# Tuning a nanobody against the PTS system glucose-specific EIIA component

The target, the PTS system glucose-specific EIIA component: MGLFDKLFGSKQKESQEIKIYAPLTGEIVNIEDVPDVVFSEKIVGDGVAIRPSGDTIVAPVNGTIGKIFETNHAFSIESEEGVELFVHFGIDTVELKGEGFTRLAQEGQTVKVGEPIIKFDLALLEGKAKSVLTPIVISNMDEISNLSKLNGQVVAGESVVLTLTK

The starting nanobody, numbered sequentially along its chain: DVQLVESGGGLVQAGGSLGLSCAASGTISDYNVAGWYRQAPGKQREMVATSFPDGKIKYADSAKGRFTISRDNAKNTVYLQMNSLKPEDTAVYYCNYVVYYEDLGFLSYWGQGTQVTVSS

Folding the sequences together gives this model.
């Protein structure tokens, strides 16, 4: 067993791994299984979806909120590391015209992981939306290396859903 | 404020061809996704062909090699040429546009559908 190999090989500085936290509590679903070609064919970007079980969407990264759409169903956020994320609650949920959503944050607001952004009424939305599957995608994939996707149950602001390097 | 009208459906013998068209009224930004879906009785609506803003085209496995999607953006019209038709292609065919709006995000518009019936 080479002590030399341990000293030099195992002590390499880890590259800039960036963690994306769950913006909502639920279960991770493959993005390809979302019933909307805009997301399932990754035209917006690559990532995962979450089947929600909570009532609040929170910041998935430390960063700055970009756009919150007029009907409060989706928002963009840019992390401190320059990762651009798009979080879109459900599918065709813009058609609900804001019903079931309450905006808690503002465009341009600086946030930390876990800070509330949008409150939602899951029971109402499950009754009215085409799907509540919620894409979380990186919209600047050209700047991203080594995207890894996790699976399973997640807790908003606590569980990691994606890791990547730039 | 976008309305879609499909046309070109009808009855055709197996092995035949049909051309579908879908005219969109209203304002459509150049950044949009246009496509064709179909729904047979008792089944879920399924994608048949999709044309993306970057020029990529995707076909369902059942349509590859037989169907061709195309557009005429000057007329706001999307087409589906269907060749070598089979009885299992019998369905109502819907066009779909997904249009991006800066304040609202992606809005999906659907036509009322056109019936395609393929007899054996």
């Amino acid at each position: 067993m080479g002590l030399f190999d341990k000293l030099f090989g195992s002590k390499q500085k880890e590259s800039q791994e960036i963690k994306i936290y769950a913006p909502l509590t639920g279960e991770i679903v493959n993005i390809e299984d979302v019933p909307d070609v805009v997301f399932s064919e990754k035209i917006v970007g690559d990532g995962v979806a979450i089947r929600p079980s909570g009532d609040t969407i929170v910041a998935p990264v430390n960063g700055t909120i970009g756009k919150i759409f007029e009907t409060n169903h989706a928002f963009s956020i840019e992390s401190e590391e320059g990762v651009e994320l798009f979080v879109h609650f459900g599918i065709d949920t813009v058609e609900l015209k804001g019903e079931g959503f309450t905006r808690l944050a503002q465009e341009g607001q600086t946030v930390k992981v876990g800070e509330p952004i949008i409150k939602f009424d899951l029971a109402l939305l499950e009754g009215k939306a085409k799907s509540v599957l919620t894409p979380i995608v990186i919209s600047n994939m050209d700047e991203i290396s080594n995207l890894s996707k996790l699976n399973g149950q997640v807790v908003a602001g606590e569980s990691v859903v994606l890791t990547l390097t730039k | 404020d976008v309305q879609l009208v499909e046309s070109g459906g009808g009855l055709v013998q197996a092995g035949g061809s049909l051309g579908l068209s879908c005219a969109a009224s209203g304002t459509i930004s150049d950044y949009n996704v246009a496509g064709w879906y179909r729904q047979a009785p008792g089944k879920q609506r399924e994608m048949v062909a999709t044309s993306f803003p970057d020029g990529k085209i995707k076909y369902a496995d059942s349509a590859k090699g037989r169907f061709t999607i195309s557009r005429d953006n000057a007329k706001n019209t999307v087409y589906l040429q269907m060749n070598s038709l089979k009885p299992e292609d019998t369905a109502v065919y819907y066009c779909n546009y997904v249009v991006y709006y800066e304040d609202l995000g992606f809005l999906s518009y659907w036509g009322q559908g056109t019936q395609v019936t393929v007899s054996s």

All structures and binding effects described here are computed predictions rather than measurements.

## 1. Glu102→Arg

Glu102, in the nanobody's CDR3 loop, only grazes the target's Lys67 and Phe69. With arginine there, the candidate is predicted to bind far worse than the template, the best design so far, which here is the starting sequence.

Arg102 is just as peripheral, but elsewhere the binder's Pro53 loses its packing on target Ile43, and Tyr100 comes away from target Phe69. Reversing the charge near the positive Lys67 may unsettle the loop.

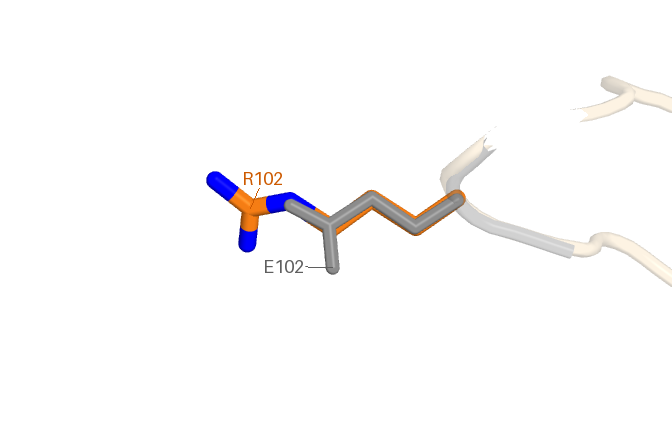
Glu102→Arg, with the old side chain in gray and the new in orange; target residues, blue in these close-ups, are too distant to appear here. In every panel, a dashed line is a polar contact in that particular model; the description keeps to bonds found in a majority of the models.

## 2. Val98→Met/Tyr101→Gly/Leu107→Ser

In CDR3, Val98 packs against target Val38 and Leu107 against target Val94, while Tyr101 brushes target Phe69. Predicted binding is far worse, and the template stays.

No reliable bound arrangement emerges. Serine removes a hydrophobic side chain, glycine loosens the backbone, and methionine is longer than valine. Any of these could contribute, and their effects cannot be separated.

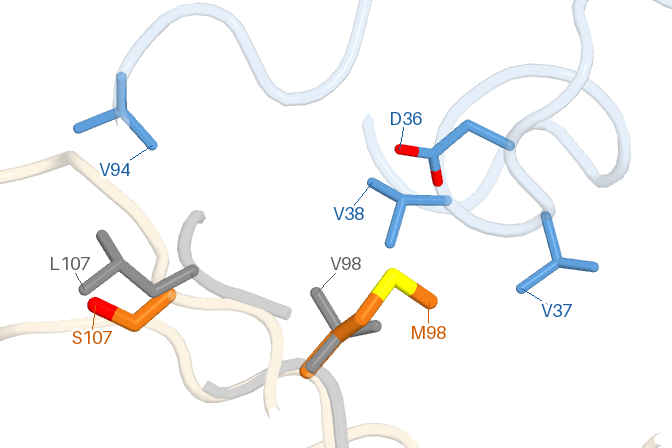
Val98→Met and Leu107→Ser, overlaid on the template's pose beside target Asp36, Val37, Val38 and Val94.

## 3. Ser108→Asp

Ser108 of CDR3 makes only glancing contact with the target's Asp92 and Glu95. This candidate is predicted to bind worse and is set aside.

The new carboxylate lies close to target Asp36 and Asp92. Repulsion between like charges is the probable cost, one that neutral serine avoids.

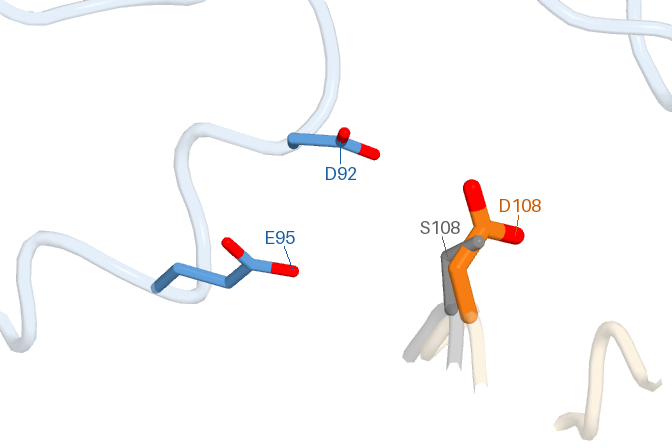
Ser108→Asp with target Asp92 and Glu95.

## 4. Tyr101→His

The binder's Tyr101 sits at the edge of the interface, just reaching target Phe69. The histidine version is predicted to bind better and becomes the template.

His101 touches Phe69 no more firmly. Elsewhere, the binder's Phe106 gains packing on target Phe86, while Pro53 loses target Ile43. The smaller ring may let CDR3 settle differently, but its own contacts do not explain the gain.

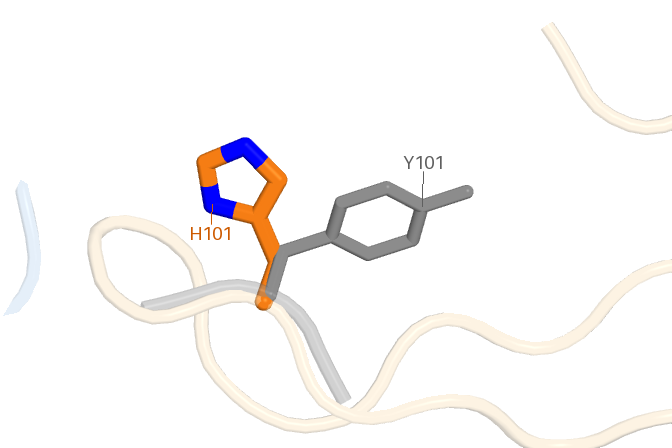
Tyr101→His, with no target residue near enough to be drawn.

## 5. Leu104→Phe

Leu104 in CDR3 rests against the target's Glu70 and Val94. With phenylalanine, the candidate is predicted to bind about as well as the template, which is retained.

The ring keeps both partners and also reaches target Thr71. There seems to be room for a larger hydrophobic group, though the added contact brings no evident benefit.

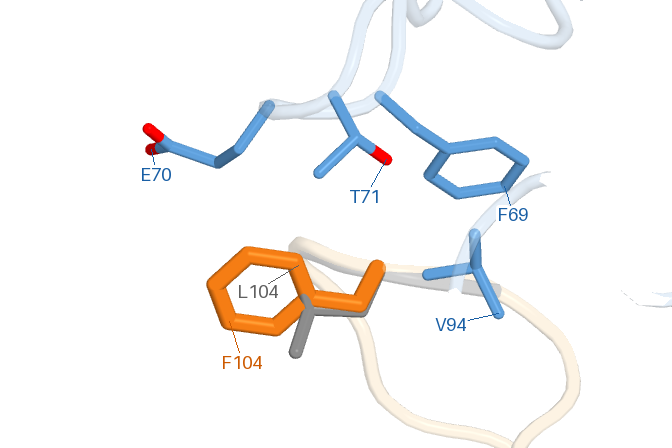
Leu104→Phe among target Phe69, Glu70, Thr71 and Val94.

## 6. Tyr100→Phe/Leu104→Phe/Phe106→Asn

The binder's Tyr100 packs on target Phe69, Leu104 on Glu70 and Val94, and Phe106 on a hydrophobic patch formed by Val38, Val44 and Phe86. The combination is predicted to bind worse, so it is dropped.

Phe100 holds no consistent contact, Phe104 again adds Thr71, and Asn106 merely skims target Val38, Phe39, Val44 and Val94. Since Leu104→Phe was neutral alone, suspicion falls on the other mutations. A polar amide is a poor match for a hydrophobic patch, but the lost contact at position 100 may matter too.

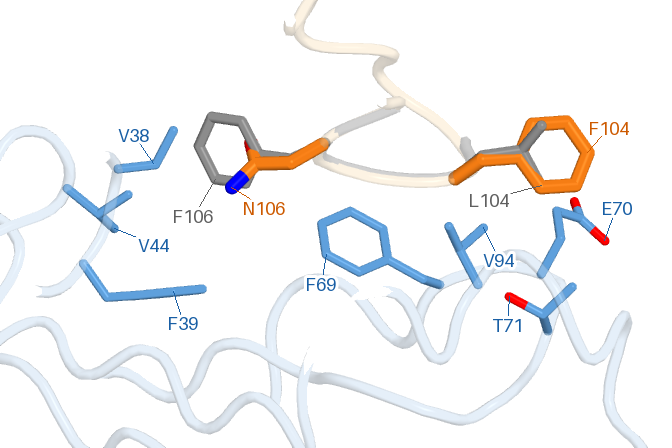
Leu104→Phe and Phe106→Asn with target Val38, Phe39, Val44, Phe69, Glu70, Thr71 and Val94.

## 7. Phe52→Leu

In the current template, Phe52 of CDR2 lies against target Val37, Glu41 and Ile43. Leucine is predicted to bind worse here, and phenylalanine stays.

Leu52 keeps Glu41 and Ile43 but no longer packs on Val37. The broad aromatic ring probably covers this surface more fully than a smaller branched chain can.

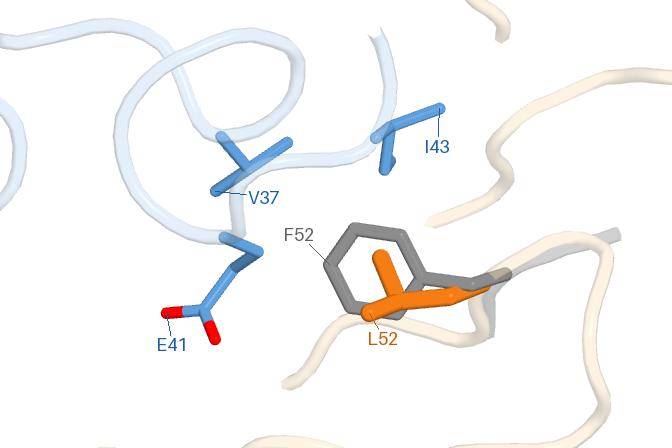
Phe52→Leu beside target Val37, Glu41 and Ile43.

## 8. Ser108→Glu

The binder's Ser108, in faint contact with target Asp92 and Glu95, now becomes glutamate. The candidate is predicted to bind far worse and is discarded.

Glu108 places its negative charge near Asp92. Both acidic replacements thus point to repulsion from this acidic part of the target, although the contacts do not show why the longer one costs more.

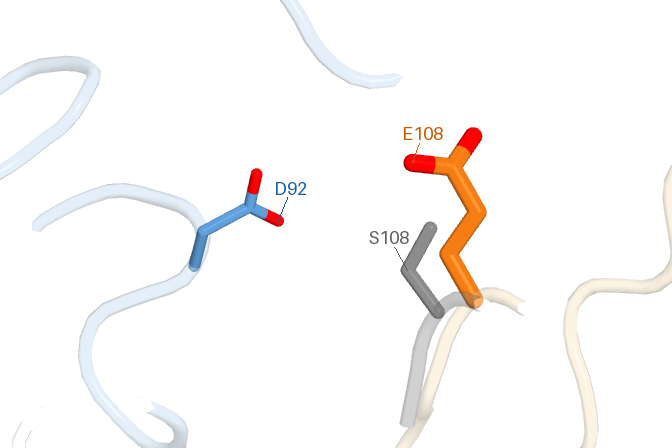
Ser108→Glu with target Asp92.

## 9. Phe52→Ile/Asp103→Asn/Phe106→Tyr

The binder's Phe52 covers target Val37, Glu41 and Ile43, and Phe106 covers Val38, Val44 and Phe86. Asp103 in CDR3 forms a salt bridge with target Lys67. It also packs on target Glu70 and shares a backbone hydrogen bond with it, despite their like charges. Together, the mutations are predicted to make binding far worse, leaving the template unchanged.

Ile52 retains only Ile43, which the binder's Val33 now also touches. Asn103 preserves the backbone bond but trades the salt bridge for a hydrogen bond to Lys67. Tyr106 keeps the old partners while bringing a hydroxyl to a nonpolar site. Reduced packing and the lost charge pair are plausible causes, but no single mutation can be blamed.

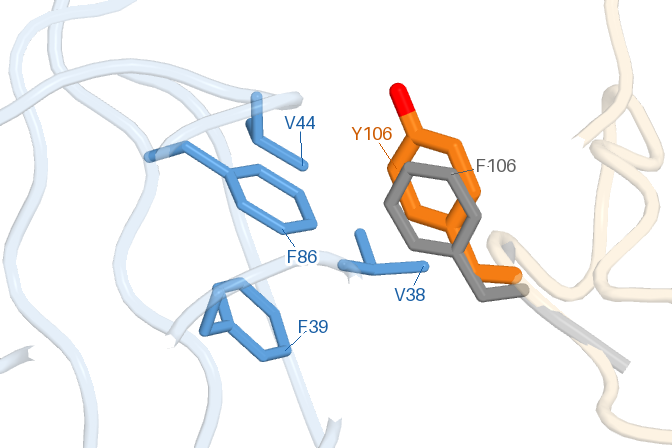
Phe106→Tyr among target Val38, Phe39, Val44 and Phe86.

## 10. Gly105→Val

Gly105 in CDR3 lies in slight contact with target Phe69. Predicted binding with valine is far worse, so glycine is kept.

The candidate has no dependable docked position. Glycine takes little room and allows backbone angles that a β-branched residue resists, and the loop may need either property.

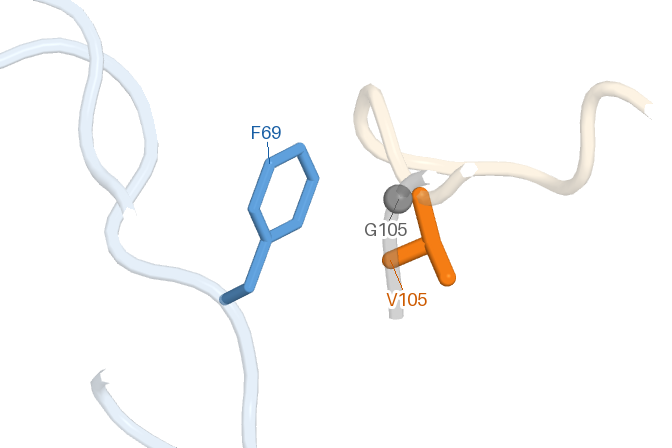
Gly105→Val, overlaid on the template's pose beside target Phe69.

## 11. Gly105→Phe

The same binder glycine, at the fringe of target Phe69, is replaced by an aromatic residue. This candidate is also predicted to bind far worse and is not carried forward.

Phe105 does pack on target Lys67 and Phe69, but with the nanobody in a different pose. As with valine, the original arrangement seems unable to accommodate the side chain. New contacts need not repay the disruption required to make them.

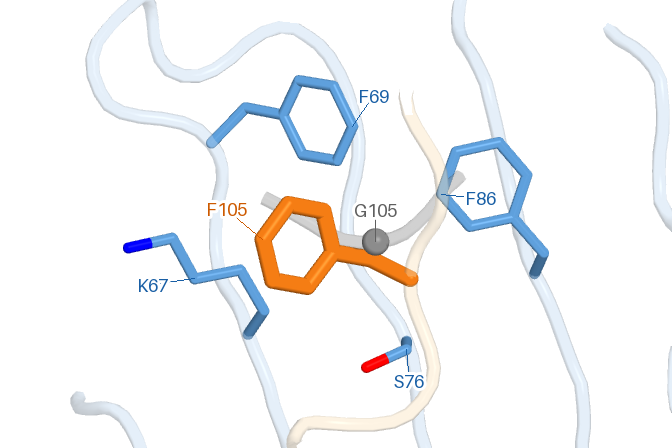
Gly105→Phe, with the template laid onto the candidate's pose near target Lys67, Phe69, Ser76 and Phe86.

## 12. Phe106→Pro

The binder's Phe106 occupies the patch made by target Val38, Val44 and Phe86. With proline, the candidate is predicted to bind better and takes over as the template.

Pro106 packs on the same residues, and the pose shifts. Val33 of CDR1 now meets target Ile43, and framework Tyr37 meets target Val37 and Glu41. In exchange, CDR2's Phe52 and Lys58 lose their packing on Glu41, and the Lys58–Glu41 salt bridge disappears. Proline's compact nonpolar ring may suit the patch while stiffening the loop and letting the nanobody's body seat more favorably.

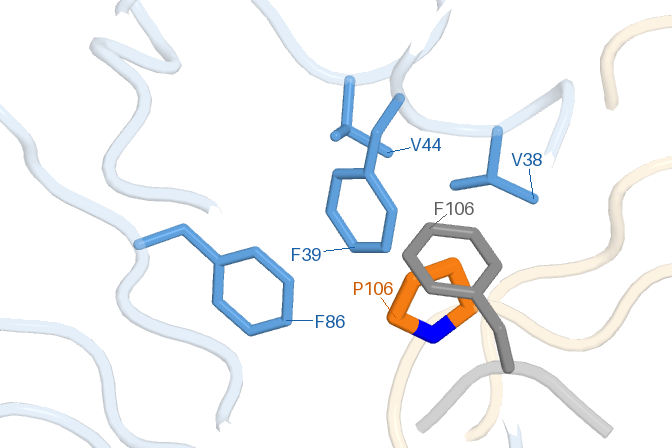
Phe106→Pro among target Val38, Phe39, Val44 and Phe86.

## 13. Val98→Ile/Tyr100→Met/Ser108→Leu

In the shifted pose, the binder's Val98 packs on target Val38 and Ile43, Tyr100 packs on Val44, and Ser108 lightly touches Val37 and Val38. This candidate is predicted to bind better, and all three mutations enter the template.

Ile98 and Met100 keep their predecessors' partners, and Leu108 packs properly against Val37 and Val38, although Pro106 loses Val44. Fuller coverage of the target's hydrophobic surface is a reasonable explanation. Leu108 shows the clearest change in contacts, but the credit belongs to the combination.

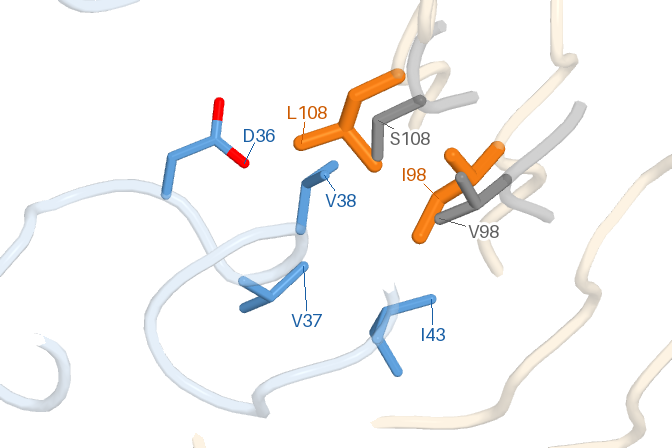
Val98→Ile and Ser108→Leu with target Asp36, Val37, Val38 and Ile43.

## 14. Ile98→Leu

The binder's Ile98 sits against target Val38 and Ile43. Its isomer leucine is predicted to bind worse, and the template stands.

Leu98 touches the same residues, but the binder's Pro106 loses target Val38, while Glu102 gains a hydrogen bond to target Lys67 involving the backbone. Valine and isoleucine both branch at the β-carbon, and moving that branch outward may disturb the neighboring packing.

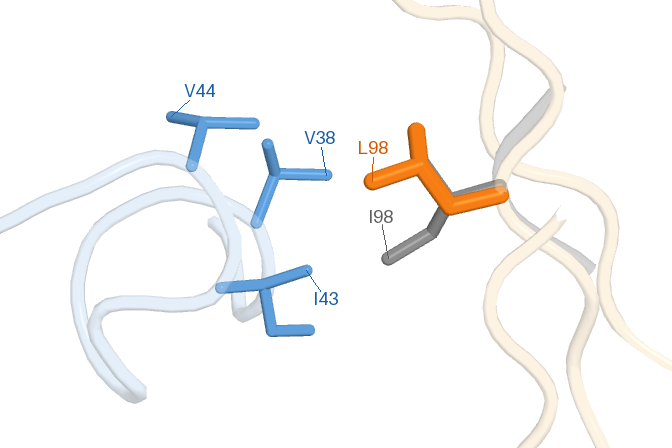
Ile98→Leu beside target Val38, Ile43 and Val44.

## 15. Val33→Trp/Met100→Lys/Gly105→Ile

The binder's Val33 packs on target Ile43, Met100 packs on Val44, and Gly105 grazes Phe69. The candidate is predicted to bind far worse and is not adopted.

No convincing complex forms in the model. Isoleucine at 105 echoes the earlier trouble with side chains there, but bulky tryptophan and a charged lysine beside Val44 could also contribute.

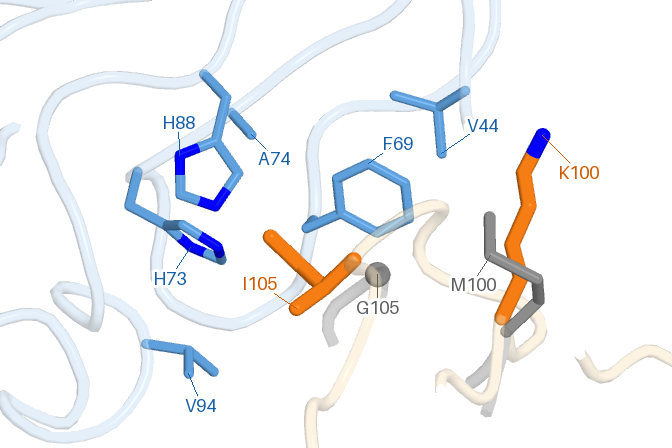
Gly105→Ile and Met100→Lys, overlaid on the template's pose near target Val44, Phe69, His73, Ala74, His88 and Val94.

## The resulting design

Candidate 13 is the best overall, carrying Val98→Ile/Tyr100→Met/Tyr101→His/Phe106→Pro/Ser108→Leu. It is predicted to bind far better than the starting nanobody, and its interface is modelled with confidence.

Its sequence: DVQLVESGGGLVQAGGSLGLSCAASGTISDYNVAGWYRQAPGKQREMVATSFPDGKIKYADSAKGRFTISRDNAKNTVYLQMNSLKPEDTAVYYCNYIVMHEDLGPLLYWGQGTQVTVSS

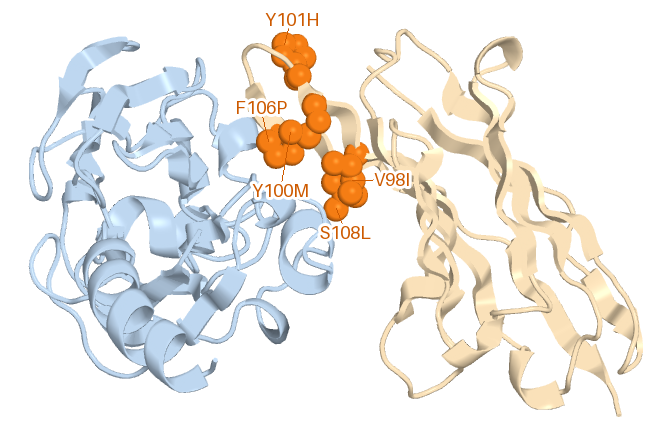
The whole final complex, with the target in pale blue, the binder in pale orange and the side chains that differ from the start as orange spheres.

## What this target wants from a binder

The predictions favor close-fitting nonpolar side chains over the target's Val37, Val38, Ile43, Val44, Phe86 and Val94. CDR3 supplies most of them: β-branched Ile98 on Val38 and Ile43, Met100 on Val44, compact Pro106 on Val38 and Phe86, Leu108 on Val37 and Val38, and Leu104 and Leu107 on Val94. Position 104 also tolerated phenylalanine.

Outside CDR3, Val33 and Phe52 cover target Ile43, and the aromatic ring at 52 was preferred to leucine in the earlier pose. The framework contributes Tyr37, Met47 and Trp110 around target Val37 and Glu41. Binder Asp103 provides a polar anchor through its salt bridge to Lys67 and backbone bond to Glu70, though it was never changed alone. At the rim, histidine is favored over tyrosine at 101.

The predictions argue against replacing Gly105, placing arginine at 102, using leucine at 98, or putting an acid at 108, at least in the pose where it faces Asp92. Polar replacements at hydrophobic contacts also fared poorly, though only in combinations. Overall, they favor side chains that fit the surface and suit the loop's shape over those that simply add bulk.